Case study: a minibinder against a glycosyltransferase surface of strands, helix and charged loops

The target is a glycosyltransferase family 2 protein from Eubacteriales, and the sequence used may be only one domain of it. Enzymes of this family transfer sugars from activated donors to acceptor molecules. The site poses a mixed chemical problem. Two strands, Y85 to F88 and S113 to V116, offer greasy side chains and backbone groups that want hydrogen-bond partners. Beside them runs a helix carrying S71, R74, N75, L78 and D79, while the nearby loops place the acid E84 and the base R111 at the edges. A binder must therefore cover hydrophobic surface, satisfy exposed backbone and match charge, all at once.

Every structure and every binding effect described here is computed, not measured, and whether any of these designs binds in reality is unknown.

Target sequence: MKPLISVIVPIYKVEKYLAICVDSLLRQSYGNLEVILVDDGSPDECPAICDKYQNKDNRIKVIHKKNGGLSDARNVGLDIAQGEYVAFVDSDDFVDEDYIYKLYNALQQNRTSIAVCGSNMCDSG

The starting design is a minibinder of 86 residues. In its modelled complex, strand 2 of the binder lies along the target's strands, with L51 set among I5, Y85, A87, L103, Y104 and L107. Helix 4 of the binder runs beside the target's helix, where K78 forms a salt bridge with D79. Each variant below is compared with the current lead, which at the outset is this design.

Starting design: QDFLEELEKEGAYPMSLREILAYLRGIFSPDPKKREEGRKLIEIIVKQGALIPPREDGLDKNSPEYKELRKEAKEVLKEAIKKLDQ

The predicted pose of the binder on its target:
């Protein structure tokens, strides 16, 4: 059985990109995920978008918090993460379908505690 | 010194969890080289999609030693992440 991997997504003022980001995480070929959406008191549609995803997929966990900055949001996510492995994904990025699998495979093949793989920016030209 | 460059270029570098934590603690070192290395490492972790296990090779997941290392890893990561905004 593949281990649980927690993906922490800090969220602030990204209503245009958030759905693209979260959809890419739910489409991962590596399915044993806990996707932690940390709403950092976003003043736009992000809080409602998070709640919609939580109702749509049981791998989604949503935390709503008072604005404190993206580092604080990452740390709130880290506090509740239950996965054997942890990854961070910015809410204005999206990832290819094999992103988590590539990271996990790189750790196993290299007998290492750290692997890195690129992501894609939603608003980049 | 070049492990950060190798990690970014190759996508992995042979490091144990304890070694990763030692580099991250360098953020609080009086040595400016260690501070720079620690800062670059935490930037990679949070911005480039790094995957980090909370365990050391050879530890039983049910052991007290594993549980303590996992707690330590979370504490070190949290302190390093706080430094990103400073």
């Amino acid at each position: 059985m593949k281990p649980l991997i927690s993906v922490i997504v800090p969220i602030y003022k990204v209503e245009k990109y958030l759905a693209i980001c979260v959809d890419s995480l739910l489409r991962q070929s590596y399915g044993n995920l806990e996707v932690i959406l940390v709403d950092d008191g976003s003043p736009d549609e992000c809080p409602a978008i998070c709640d919609k995803y939580q109702n749509k997929d049981n791998r989604i966990k949503v935390i709503h918090k008072k604005n404190g900055g993206l580092s604080d949001a990452r740390n709130v996510g880290l506090d509740i993460a239950q996965g054997e492995y942890v990854a961070f994904v910015d809410s204005d990025d999206f990832v290819d379908e094999d992103y988590i699998y590539k990271l996990y495979n790189a750790l196993q093949q290299n007998r290492t505690s750290i692997a890195v793989c690129g992501s894609n920016m939603c608003d980049s030209g | 010194q070049d492990f950060l460059e190798e990690l970014e270029k190759e996508g992995a570098y042979p490091m144990s969890l304890r070694e990763i934590l030692a580099y991250l603690r360098g953020i609080f070192s009086p040595d400016p080289k260690k501070r720079e290395e620690g800062r670059k490492l935490i930037e990679i972790i949070v911005k480039q999609g790094a995957l980090i296990p909370p365990r050391e090779d050879g530890l039983d997941k049910n052991s007290p030693e594993y549980k303590e290392l996992r707690k330590e890893a979370k504490e070190v990561l949290k302190e390093a992440i706080k430094k990103l905004d400073q």

The first variant carries V46M, an edit in helix 3 of the binder. It ranks worse than the starting design, which remains the current lead. V46 rests against the target's R74 and F88; M46 keeps R74 but loses F88, although the binder's L77 now reaches F88 instead. Methionine is longer and lacks valine's branch, so it may fit this spot less well, but the contacts explain the result only in part.

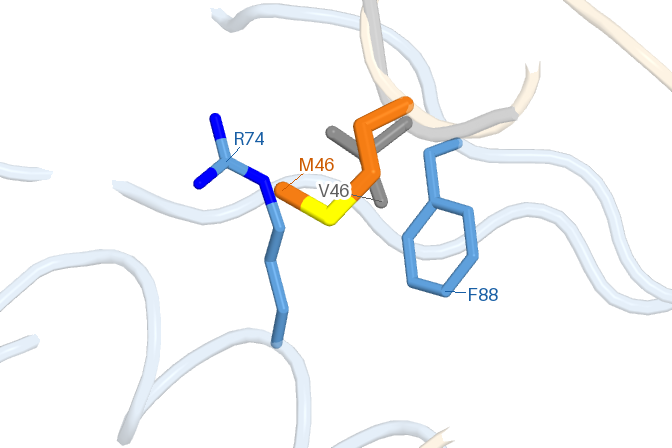
Close-up of V46M near the target's R74 and F88, with the old side chain in gray, the new one in orange and the target's residues in blue. Dashes in these pictures mark polar contacts in a single prediction; some don't hold up in repeat predictions, and the text doesn't count them.

Q48L comes next, also in helix 3. By the model this variant is about as likely to bind as the current lead, and the edit is not kept. Q48 only grazes Y99, V116 and C117 of the target. L48 settles against V116, and its backbone pairs with that of C117, while the binder's K9 and E10 gain hydrogen bonds to the target's tail at S119 and N120. A greasy side chain suits V116, yet the added contacts bring no predicted gain.

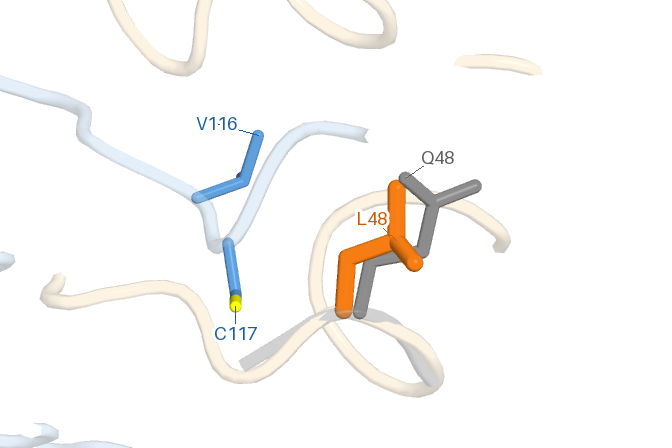
Close-up of Q48L beside the target's V116 and C117.

In helix 4, the edit R70Y replaces a charged side chain with an aromatic one. The ranking hardly moves, and R70 stays. The arginine side chain hydrogen-bonds to the backbone of the target's G83, and the tyrosine side chain does the same. Both are polar enough to hold that contact, which may be why the exchange is neutral here.

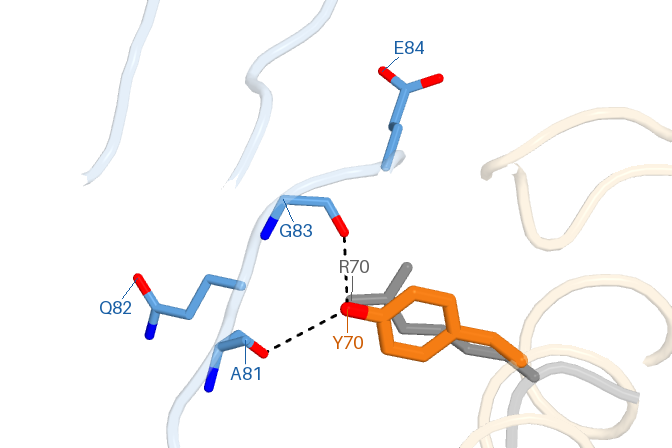
Close-up of R70Y at the target loop A81, Q82, G83 and E84.

Another helix 4 edit, K82L, trades a positive charge for a greasy side chain. The model sees no real difference, so K82 is retained. The lysine makes only slight contact with the target's N75, and the leucine does little more, brushing S71 and N75. With so little contact before or after, there is probably not much for the edit to change.

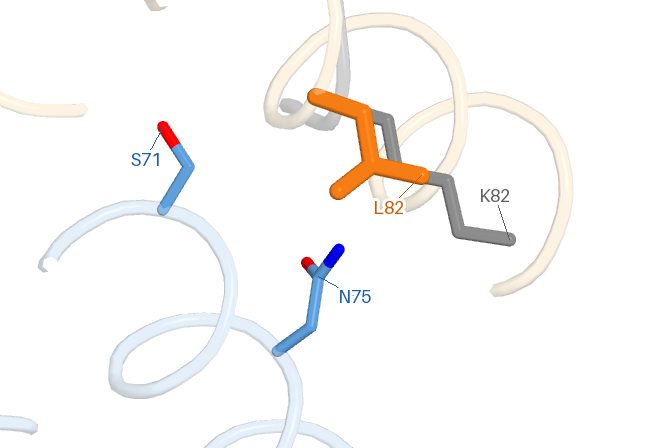
Close-up of K82L near the target's S71 and N75.

One helical turn back, at position 81, the edit is I81M. This variant is less likely to bind, by the model, and the current lead stands. I81 lies against S71, N75 and F88, and its backbone hydrogen-bonds to S71. M81 keeps all three neighbors and adds R74, but the hydrogen bond to S71 is gone. So is one from the binder's M15 to T112, and the binder's R55 now sits close to R111, which has the same charge. Lost polar contacts may outweigh the extra reach of methionine.

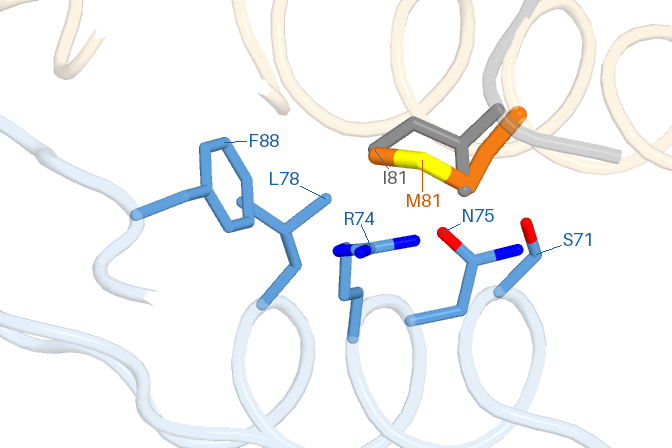
Close-up of I81M among the target's S71, R74, N75, L78 and F88.

The next variant combines M15Q in a loop, A50W and L51M in strand 2, and K78L in helix 4. It ranks far worse, and none of the four edits is carried forward. In the current lead, M15 pairs with S113 through its backbone, A50 rests against I114, L51 fills its greasy pocket and pairs with A115, and K78 holds D79 by a salt bridge. For the variant, the model cannot settle on a reliable arrangement of the two proteins, so there are no new contacts to interpret. Leucine cannot replace the charge of K78, and tryptophan is far bulkier than alanine, but the collapse cannot be assigned to any one edit.

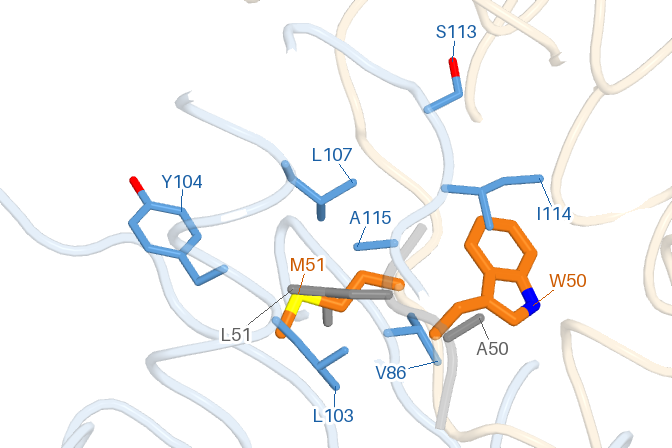
Close-up of L51M and A50W facing the target's V86, L103, Y104, L107, S113, I114 and A115.

Four edits again arrive together: L7R in helix 1, L51W in strand 2, K61R in a loop and L84K in helix 4. The model puts this variant behind the current lead, which is unchanged. L7 sits against I114 and V116, whereas R7 finds no lasting partner on the target. W51 gives up the whole pocket that L51 occupies and pairs only with the backbone of V86. R61 preserves the lysine's salt bridge with E84, while K84 comes close to R74, a like charge. A charge placed on greasy strands, an oversized side chain and a repulsion are all plausible causes, and the variant does not separate them.

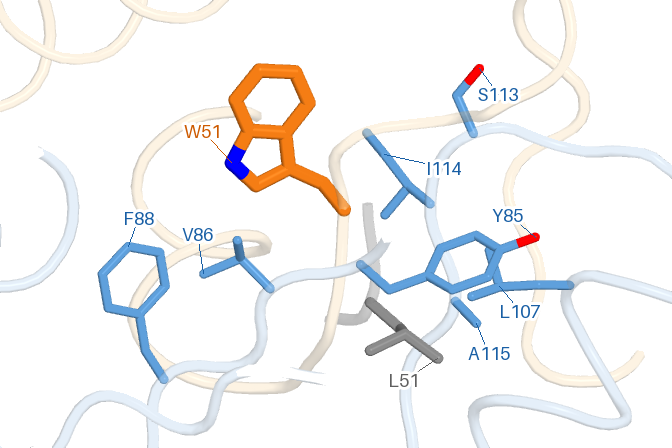
Close-up of L51W near the target's Y85, V86, F88, L107, S113, I114 and A115.

D85E lengthens an acid near the end of helix 4. The two versions rank about level, and D85 is kept. D85 hydrogen-bonds to the target's S71; E85 merely lies against it, while the binder's I52 gains contact with I114. The charge is the same in both, which may be why so little changes.

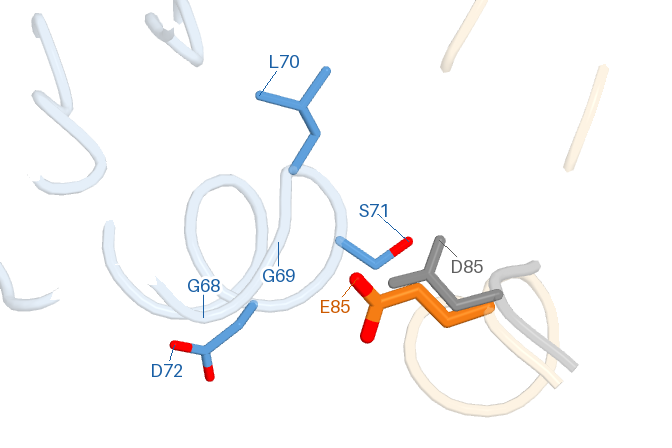
Close-up of D85E by the target's G68, G69, L70, S71 and D72.

Position 46 in helix 3 is edited once more, this time as V46I. Its predicted standing is about the same as that of the current lead, which keeps its valine. Both side chains rest against R74 and F88. Isoleucine is greasy and branched like valine and only slightly larger, a likely reason for the close match.

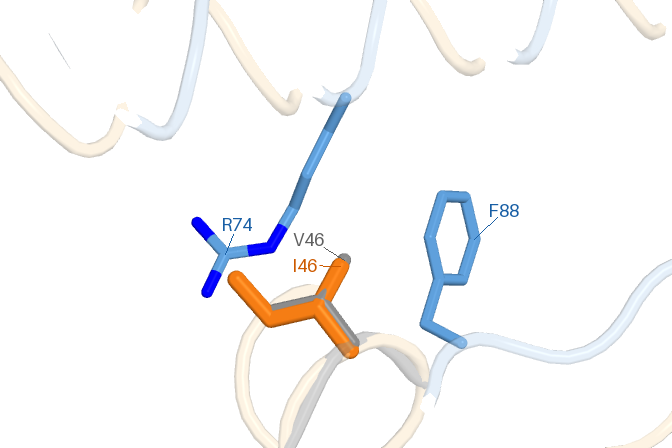
Close-up of V46I against the target's R74 and F88.

Its neighbor in helix 3 is shortened by the edit I45V. Here too the model finds nothing to choose between the two, and I45 remains. The isoleucine touches F88 and I114, and the smaller valine holds F88 alone. Keeping a greasy side chain on F88 may be enough to preserve the ranking.

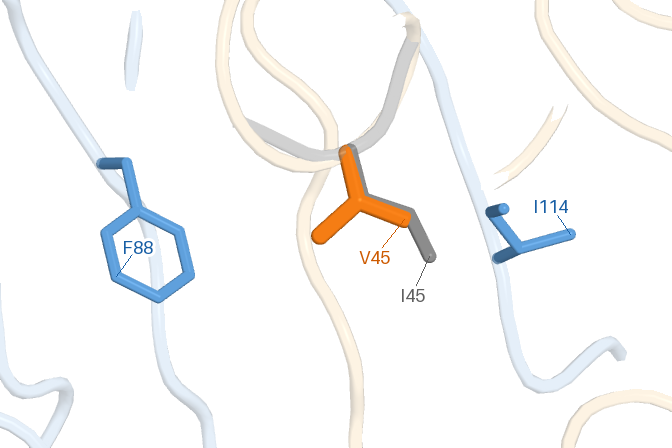
Close-up of I45V near the target's F88 and I114.

Q48Y puts an aromatic ring at position 48 of helix 3. The variant is neither more nor less likely to bind, by the model, and Q48 is retained. The backbone of Y48 pairs with that of C117, and the binder's E8 and K9 gain backbone pairing with S119 and N120. No contact from the ring itself stands out, so the neutral result is perhaps unsurprising.

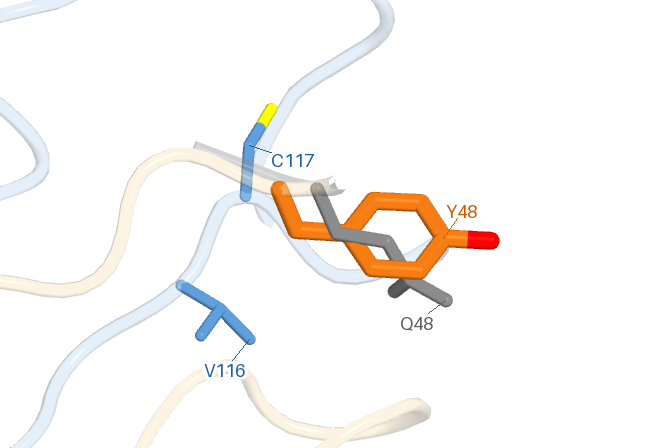
Close-up of Q48Y beside the target's V116 and C117.

In the loop just before strand 2, G49A adds a single methyl group. The ranking stays level, and the glycine is kept. G49 skims several target residues, including F88, Y99 and C117. A49 pairs with the backbone of F88 and rests against Y99, but the binder's V46 loses F88. The gains and the loss may roughly cancel.

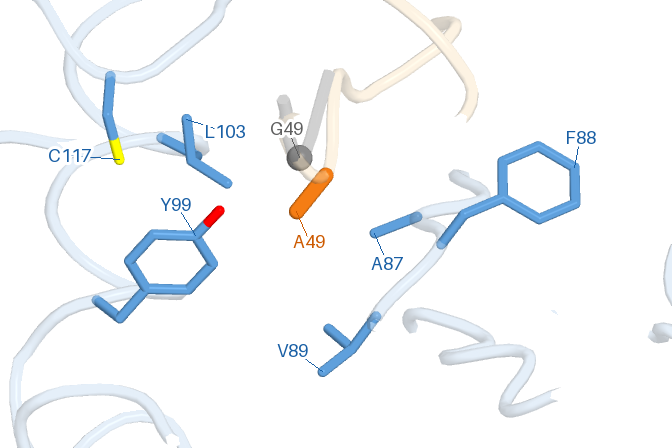
Close-up of G49A near the target's A87, F88, V89, Y99, L103 and C117.

In the middle of strand 2, I52F exchanges a branched side chain for an aromatic one. This variant ranks better and becomes the current lead. I52 contributes mainly backbone pairing with V86. F52 pairs with S113 instead, and its ring reaches Y85 and L107, while the binder's L51 gives up I5, L103 and Y104. A larger aromatic side chain suits this greasy, partly aromatic surface, which may offset what L51 loses.

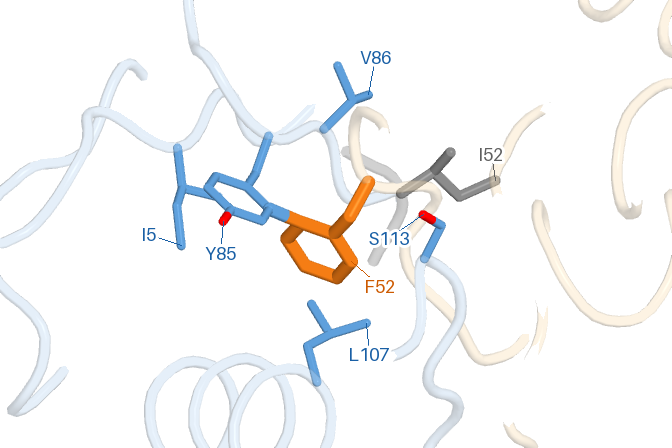
Close-up of I52F among the target's I5, Y85, V86, L107 and S113.

R70Y returns, now alongside F52. In this setting the variant is less likely to bind, by the model, and R70 stays in the current lead. The arginine now hydrogen-bonds to the backbone of both G83 and E84 and lies against E84, whereas the tyrosine keeps only G83. Contacts from the binder's E8, K9 and E10 to S119 and N120 also vanish. A positive charge suits the acid E84, and tyrosine has none to offer; in the starting design R70 made no such contact with E84, so less was at stake.

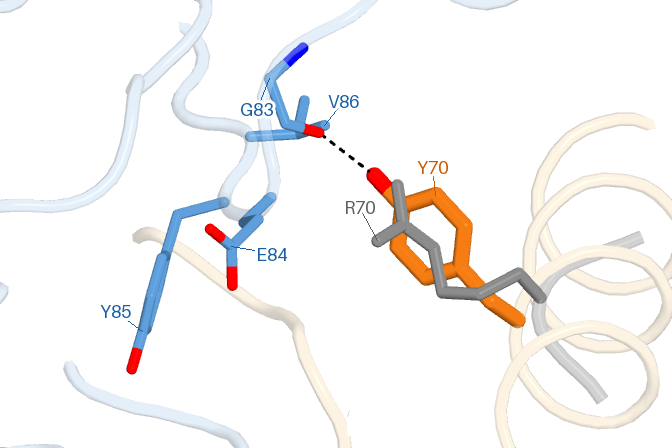
Close-up of R70Y, made in the design with F52, at the target's G83, E84, Y85 and V86.

P54L changes the loop that follows strand 2. The variant ranks better than the current lead and takes its place. P54 does little more than brush S113. L54 pairs with the backbone of E84 and rests against V86, a greasy match that may account for part of the gain. Elsewhere G49 pairs with C117 and A50 reaches V116, though L7 loses I114.

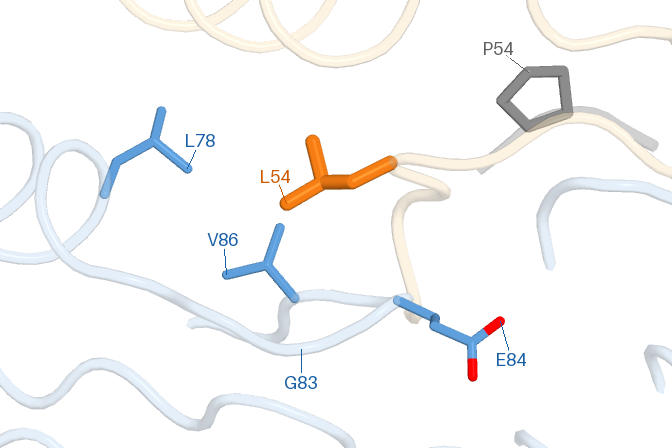
Close-up of P54L near the target's L78, G83, E84 and V86, with the previous binder laid onto the new pose.

The next variant joins A12S in strand 1, M15A and S16P in the loop after it, and E37Q in helix 3. It is more likely to bind, by the model, and all four edits enter the current lead. A12 rests against N110, whereas the side chain of S12 hydrogen-bonds to the backbone of A106 and to Q108. A15 pairs with T112 where M15 paired with S113. Neither P16 nor Q37 has a steady contact with the target. Nearby, Y13 pairs with I114, and P14 lies against Q108 and R111. Serine's polarity suits its new partners, but no variant isolates any of these edits, so the credit stays shared.

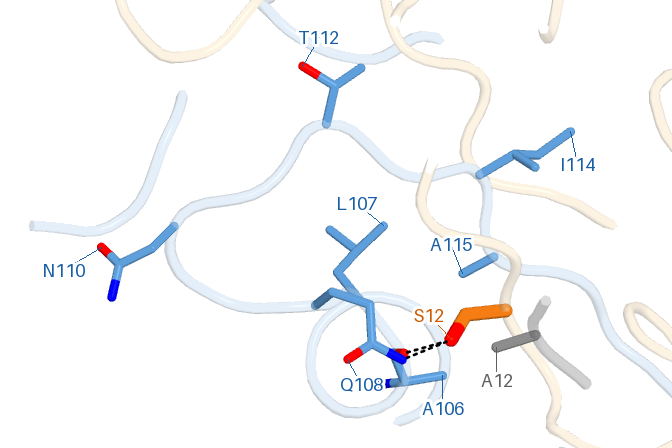
Close-up of A12S near the target's A106, L107, Q108, N110, T112, I114 and A115.

This last lead is the best design overall, and it ranks far better than the starting design. It differs by A12S, M15A, S16P, E37Q, I52F and P54L, and the model is confident of its interface. F52 now pairs with V86 and rests against V86 and I114, and R55 and K61 both form salt bridges with E84.

Final design: QDFLEELEKEGSYPAPLREILAYLRGIFSPDPKKREQGRKLIEIIVKQGALFPLREDGLDKNSPEYKELRKEAKEVLKEAIKKLDQ

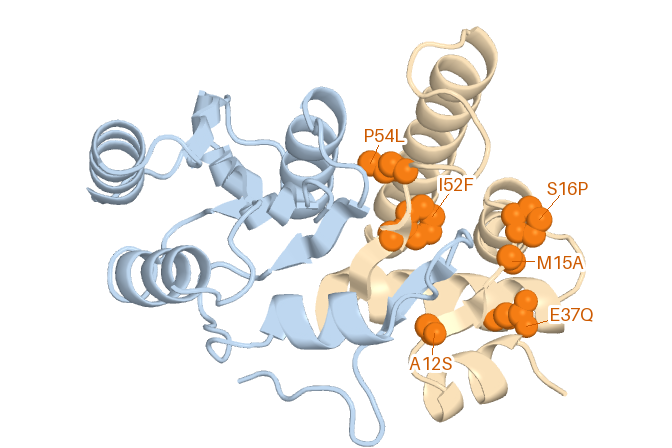
The whole final complex, with the target in pale blue, the binder in pale orange and the side chains that differ from the starting design as orange spheres.

What the predictions favor, then, is a binder whose strand 2 is greasy and well paired. Phenylalanine at 52 and leucine at 54 each improve the ranking on their own. Leucine at 51 fills the pocket around Y85 and L107; methionine and tryptophan there appear only in losing combinations, so keeping leucine is prudent rather than proven. The same caution applies to a greasy residue at 7. In the helices, position 46 accepts valine or isoleucine but not methionine, 81 favors isoleucine over methionine, and 45 tolerates isoleucine or valine. Around E84 the site wants positive charge: arginine at 70 matters once it engages that acid, and lysine or arginine at 61 keeps the salt bridge. Lysine at 78 matches D79, although its loss was never tested alone. Serine at 12 makes promising polar contacts, with its share of the gain unresolved. Positions 48, 49, 82 and 85 changed little in the starting design and are poor places to expect large gains. The things to avoid are charge facing the greasy strands, extra positive charge near R74, and bulky replacements in strand 2 that cost existing contacts, with the first two inferred only from edits made together.